# Side-chain replacements in a minibinder against a Pseudomonadota carrier domain-containing protein

The target is a carrier domain-containing protein from Pseudomonadota.

Target sequence: MMSSEVKDVIDRVIRKIAEERSLSLPALKGDTEVVDELGFSSMMVAGLIANLEEEFGVDPFQDEDVMITDIRTIKHLCDVYVSCLARSR

Starting minibinder sequence: RKFREALETIDSYGLDPSMLDSIGDEVFARLFELVAQGKTRDEVDKIARELLTELFEKNGVDPGIVPPVVDAMVVVLFSFLYPFS

A model of the two together, with the target as the first chain:
């Protein structure tokens, strides 16, 4: 899956979760911080990760090589899934 | 590792997402303070379950589903508190 396709999926899930909470979102750029700039609660972040595992069919946090706390920005999250998908092929 | 299953369990009970967000952040903030004070993981777990149970009951959640919802919420919150677990 191309990097741009991964980002499109991530953007879509972020918007879905925000709409469920009636949360207004800024522009979703690669350097946008998920917690600090989007205002996601701990439960919203967990929901984001759960939705992405469903969308991509991979769990990059399973092996503890990639930690949830390493994720700060949308780009970091994209990179995690791109790398995980590349290994699964 | 298993928090997707935990979230699916929580969702199966049809609870209000805004209530879950509020309860989750309130409990997380308290647990974060306990960890900073040097409490053991077992001590934090006990307090987390007590706080979650109290808050769910105050919000009118059916007592019959509180234990499995609390179990699932602990899985979620602890993934943020203990990233190497």
């Amino acid at each position: 899956m191309m990097s741009s396709e991964v980002k499109d999926v991530i953007d879509r899930v972020i918007r879905k979760i925000a709409e469920e909470r009636s949360l207004s979102l800024p522009a979703l750029k690669g350097d946008t911080e998920v917690v600090d700039e989007l205002g996601f609660s701990s439960m919203m972040v967990a929901g984001l990760i759960a939705n992405l595992e469903e969308e991509f069919g991979v769990d990059p946090f399973q092996d503890e090589d990639v930690m949830i706390t390493d994720i700060r920005t949308i780009k970091h999250l994209c990179d995690v899934y791109v790398s995980c998908l590349a290994r699964s092929r | 590792r298993k928090f997707r299953e935990a979230l699916e369990t929580i969702d199966s009970y049809g609870l209000d997402p805004s209530m879950l967000d509020s309860i989750g952040d309130e409990v997380f903030a308290r647990l974060f303070e306990l960890v900073a004070q040097g409490k053991t993981r077992d001590e934090v777990d006990k307090i987390a379950r007590e706080l979650l149970t109290e808050l769910f009951e105050k919000n009118g959640v059916d007592p019959g589903i509180v234990p499995p919802v609390v179990d699932a919420m602990v899985v979620v919150l602890f993934s943020f508190l203990y990233p190497f677990s």

All structures and binding outcomes described here are computed predictions of the interface and its quality, and none has been checked by experiment.

1. The double replacement D21N and D25E, in helix 2 of the binder, is predicted to impair binding severely. In the starting design, D21 forms a salt bridge with target R21 and a hydrogen bond with target S41, while D25 rests against the same serine and hydrogen-bonds to the backbone of target S42. The mutant cannot be placed reliably on the target. Asparagine removes a charge and glutamate lengthens a side chain, so either could upset this polar cluster, but their effects are not separated here.

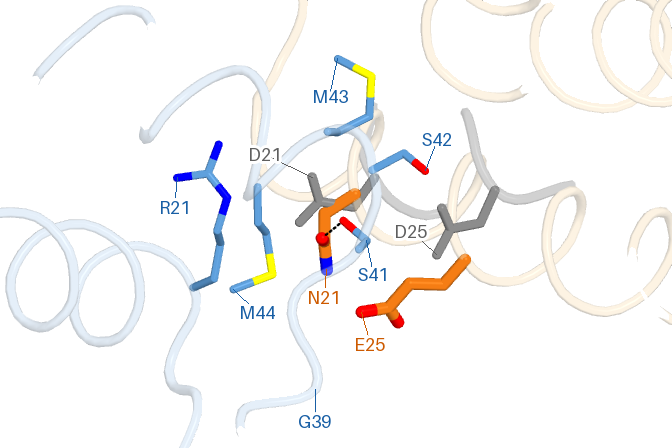
Binder replacements D21N and D25E near target R21, S41 and S42, with old side chains in gray, new ones in orange and target residues in blue. Throughout, dashed lines are the polar contacts of just the one model drawn; the description keeps to bonds found in a majority of the models.

2. With S85R, at the binder's C-terminus, predicted binding is essentially unchanged. Neither serine nor arginine makes a lasting contact with the target from this loop position, which probably explains why the added size and charge matter so little. The starting design remains the parent, the best design so far and the one from which the next mutant is made.

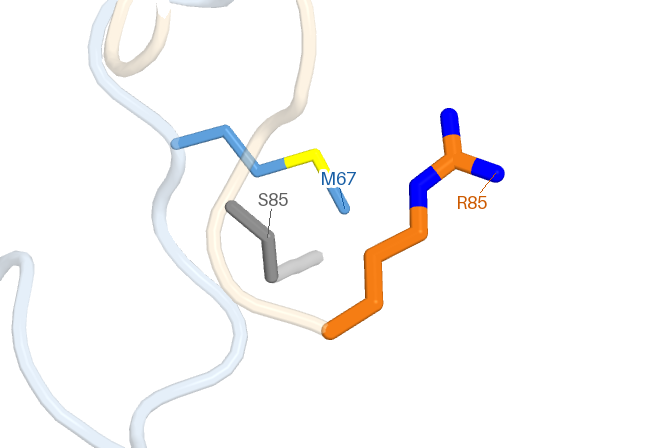
Binder replacement S85R and target M67, with the old binder superimposed on the new pose.

3. The helix 4 mutant F80K scores far below the parent. Binder F80 lies against target S42, V45, A46 and I68, a largely nonpolar patch, and with lysine in its place no dependable binding mode emerges. Lysine lacks the broad face of the ring and brings a charge that is costly to bury, so the patch appears to need a hydrophobic partner.

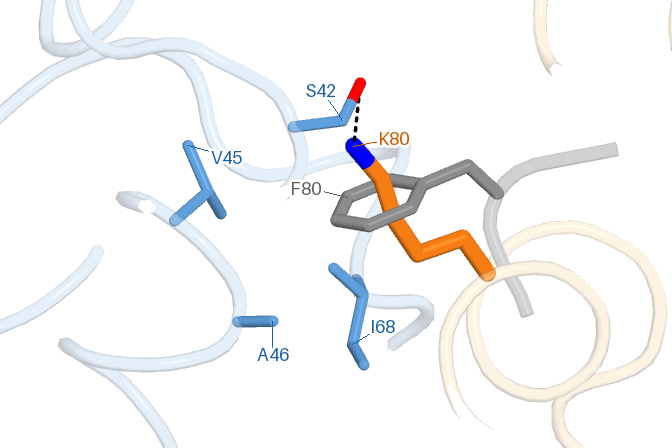
Binder replacement F80K with target S42, V45, A46 and I68.

4. R1S, at the binder's N-terminus, improves predicted binding. The arginine only grazes target D59, whereas the serine hydrogen-bonds to target E53 through both its backbone and its side chain. A short hydroxyl-bearing residue seems able to settle close to this carboxylate in a way that a long, flexible cation does not. The R1S mutant becomes the parent.

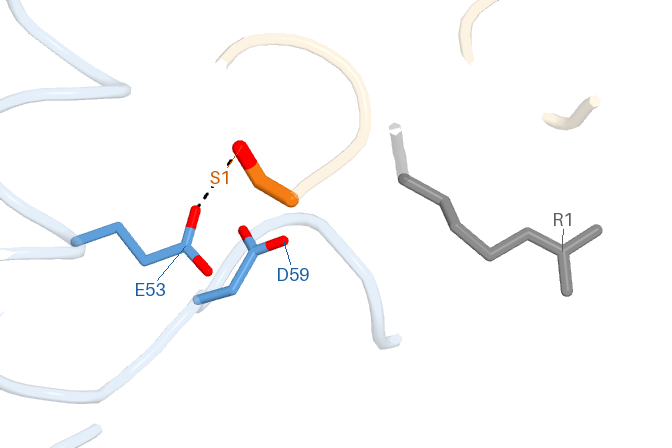
Binder replacement R1S with target E53 and D59, the old binder superimposed on the new pose.

5. P17D, in helix 2, scores about level with the parent. Proline makes only marginal contact with target R21, while aspartate lies against it and forms a salt bridge. Elsewhere, binder R4 comes to rest on target A50, but the backbone hydrogen bond from binder S1 to target E53 is lost, as are the contacts of binder F3 with target I68 and binder V76 with target M43. These gains and losses may cancel, and proline is retained.

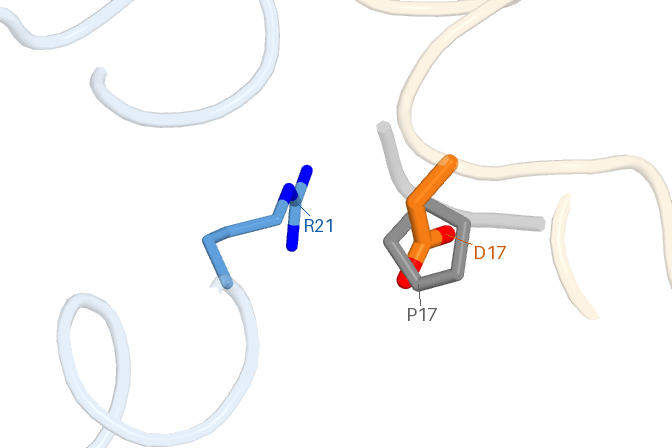
Binder replacement P17D beside target R21.

6. Predicted binding is weaker with M73Y, in helix 4. Both methionine and tyrosine sit against target M43, so the local contacts do not explain the decline, although binder F84 does lose its contact with target M67. One possibility is that the rigid ring adapts less well than the flexible methionine and shifts the way the helix lies. The parent keeps M73.

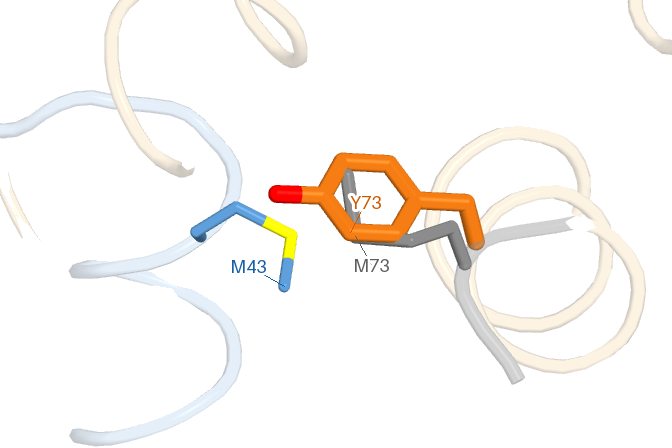
Binder replacement M73Y beside target M43.

7. Combining S1K at the N-terminus with P17E in helix 2 reduces predicted binding. Lysine gives up the serine's hydrogen bonds to target E53 and merely brushes target E53, D59 and Q62. Glutamate gains close contact and a salt bridge with target R21, but binder F3 parts from target I68 and binder F84 from target M67. Since the similar P17D is neutral and serine outscores arginine at position 1, the lysine is the likelier cause, though it is not tested alone. Neither replacement is kept.

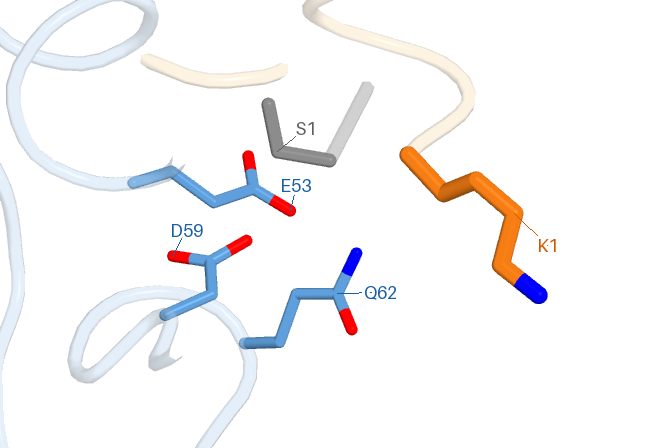
Binder replacement S1K with target E53, D59 and Q62.

8. The helix 2 replacement D21E leaves predicted binding far weaker. In the parent, D21 pairs with target R21, hydrogen-bonds to target S41 and fits against both that serine and target M44. The mutant has no well-defined position on the target. Because glutamate keeps the charge and adds only a methylene group, the site appears to depend on exactly where the carboxylate is held.

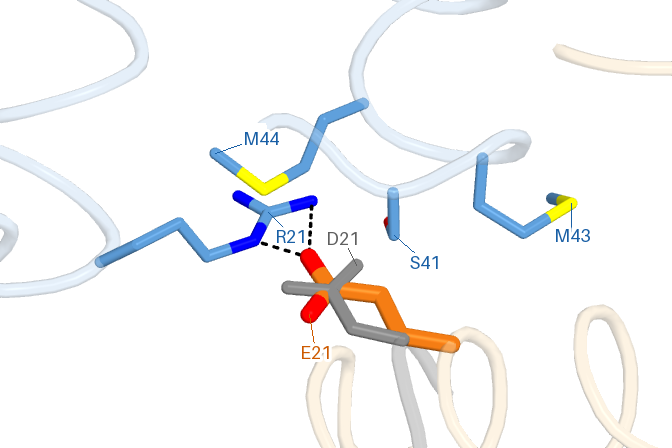
Binder replacement D21E with target R21, S41, M43 and M44.

9. V76K, in helix 4, is predicted to impair binding greatly. Binder V76 makes a nonpolar contact with target M43, the residue also met by binder M73, and the lysine mutant yields no trustworthy complex. A long, charged side chain probably finds neither room nor a compensating partner here, one helical turn from binder F80.

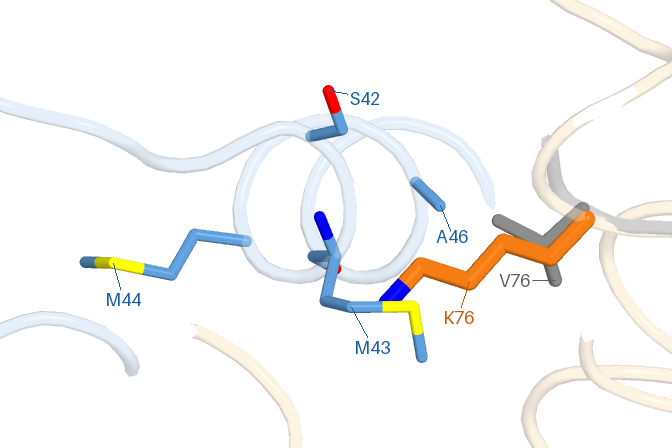
Binder replacement V76K with target S42, M43, M44 and A46, the mutant superimposed on the parent's pose.

10. With D21M, in helix 2, the binder scores far below the parent. Methionine cannot reproduce the aspartate's salt bridge to target R21 and is a poor hydrogen-bond partner for target S41, and the mutant's placement is uncertain. Hydrophobic bulk near target M44 is apparently no substitute. Together with D21E and the double mutant containing D21N, this suggests that the position needs both a negative charge and a short reach.

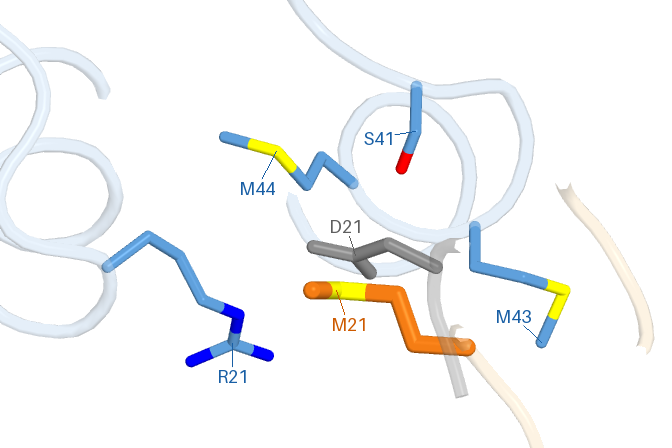
Binder replacement D21M with target R21, S41, M43 and M44.

11. Predicted binding is stronger with F3L, in helix 1. Phenylalanine contacts target A46, I49 and I68, and leucine keeps A46 and I49 while releasing I68. Binder R4 now meets target A50, and binder F80 reaches target T69. Against this, binder S1 loses its backbone hydrogen bond to target E53, and binder V76 and F84 lose contact with target M43 and M67, respectively. This mixed exchange does not clearly explain the gain, but the smaller aliphatic side chain may let helix 1 seat more comfortably. F3L joins R1S in the parent.

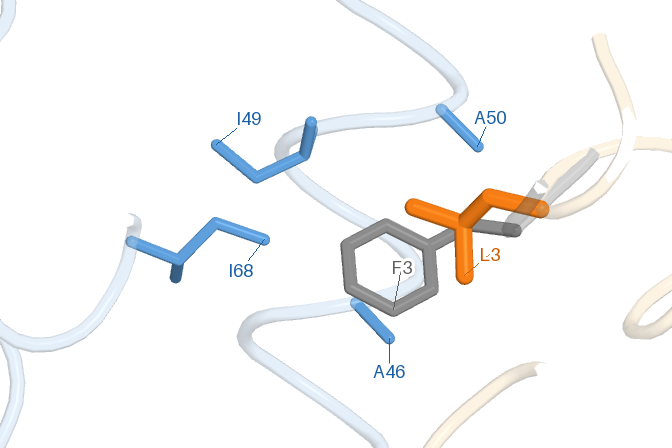
Binder replacement F3L with target A46, I49, A50 and I68.

12. S18D and F28L, made together in helix 2, are predicted to improve binding. Binder S18 has no persistent partner on the target, whereas D18 forms a salt bridge with target R21, the arginine already engaged by binder D21. Binder F28 skims target S42 and T69, and L28 skims only S42. The contact between binder V76 and target M43 also returns. The new salt bridge is a plausible source of the gain, but reduced bulk at position 28 could contribute, and neither replacement is examined alone. Both are carried forward.

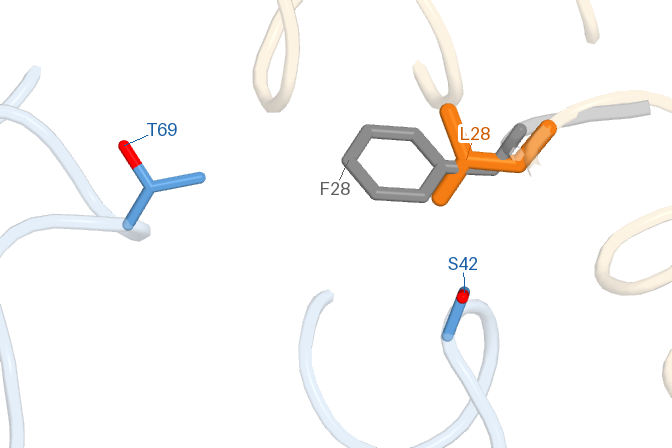
Binder replacement F28L with target S42 and T69.

13. The mutant carrying L81V in helix 4 and F84Y in the C-terminal loop scores about the same as the parent. Valine, like leucine, makes only glancing contact with target M67. Binder F84 has no stable target contact in this parent, while Y84 leans against target Q62. Both positions seem to lie at the rim of the interface, where an extra contact may count for little, and the parent stays as it is.

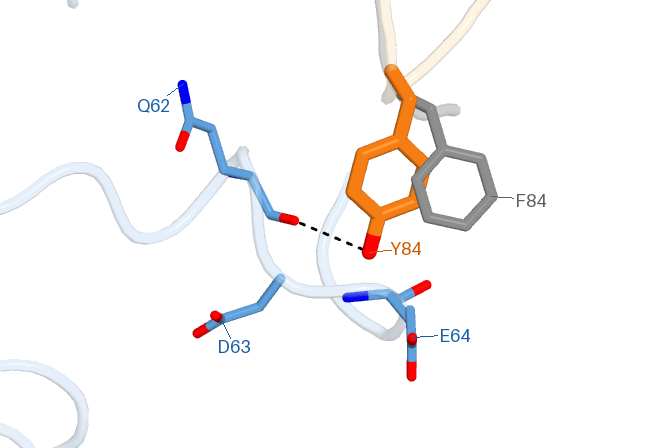
Binder replacement F84Y with target Q62, D63 and E64.

14. Pairing L3S in helix 1 with F80A in helix 4 sharply reduces predicted binding. In the parent, L3 covers target A46 and I49, and F80 covers the adjoining surface of target S42, V45, A46 and I68. With both side chains cut back, no reliable bound arrangement is found. Loss of hydrophobic coverage is the likely reason, although the share due to each replacement is unknown.

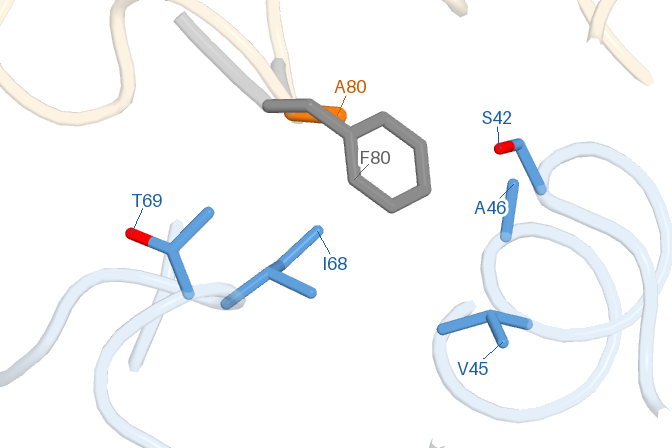
Binder replacement F80A with target S42, V45, A46, I68 and T69, the mutant superimposed on the parent's pose.

15. F84L, in the C-terminal loop, leaves predicted binding about where it was. Leucine rests on target F61, whereas the parent's phenylalanine has no consistent partner. As with tyrosine at this position, a new contact brings no evident benefit, perhaps because the end of the chain is too mobile to hold it firmly. The replacement is not adopted.

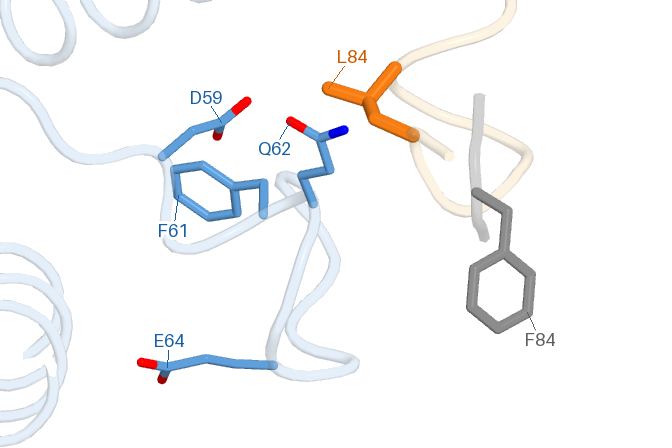
Binder replacement F84L with target D59, F61, Q62 and E64.

16. The helix 1 mutant L3Y scores below the parent. Leucine lies against target A46 and I49, while tyrosine keeps I49 and trades A46 for target I68. Binder F80 also loses its contact with target A46, although binder F84 gains one with target F61. The larger ring may hold the binder away from that small alanine. Both aromatic residues tried at position 3 rank below leucine, consistent with a site that suits a medium-sized aliphatic group.

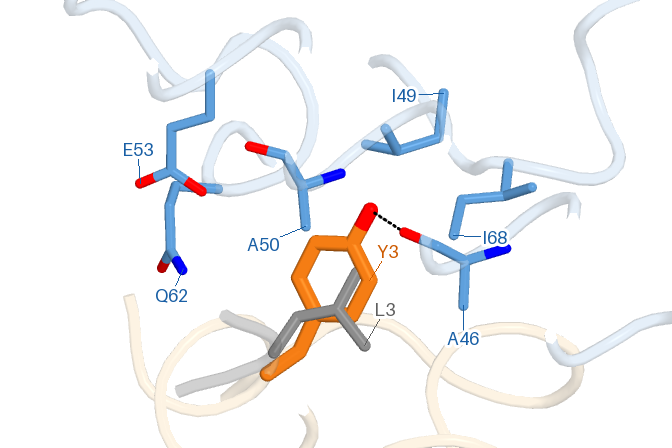
Binder replacement L3Y with target A46, I49, A50 and I68 among the surrounding residues.

The best design overall is mutant 12, which carries R1S, F3L, S18D and F28L and scores far above the starting design in predicted binding.

Final sequence: SKLREALETIDSYGLDPDMLDSIGDEVLARLFELVAQGKTRDEVDKIARELLTELFEKNGVDPGIVPPVVDAMVVVLFSFLYPFS

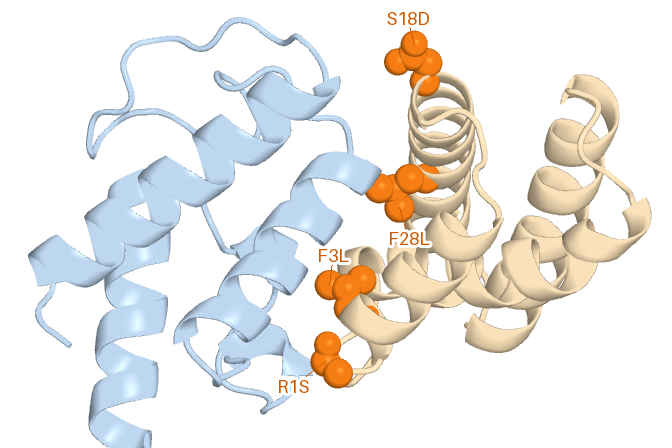
The whole final complex, with the target in pale blue, the binder in pale orange and the side chains that differ from the start as orange spheres.

The predictions favor a binder that covers the target's nonpolar helical surface with hydrophobic side chains of suitable size. Binder F80 supplies a broad ring over target V45, A46 and I68, and leucine is the best residue tried at binder position 3, against target A46 and I49. Binder L7 also meets target A46, though it is never varied. Target M43 is best served, among the residues tried, by a flexible methionine at binder position 73 and a compact valine at position 76.

Around this surface, the predictions favor short polar side chains. Binder position 21 calls for aspartate to engage target R21 and S41. Binder D18 and D25 extend that network to target R21 and S42, respectively, although their individual contributions are not isolated. Serine at binder position 1 provides hydrogen bonds to target E53. In the final model, binder R4 also forms a salt bridge with target E54 and binder P83 contacts target M67, but neither position is tested.

The changes to avoid, on these predictions, are lysine at binder position 76 or 80, a longer or uncharged residue at 21, an aromatic ring at 3, tyrosine at 73, small residues at 3 and 80 together, and probably a long basic residue at 1. An acid at binder position 17 and the replacements tried at 81, 84 and 85 offer no predicted advantage, even where they add a contact.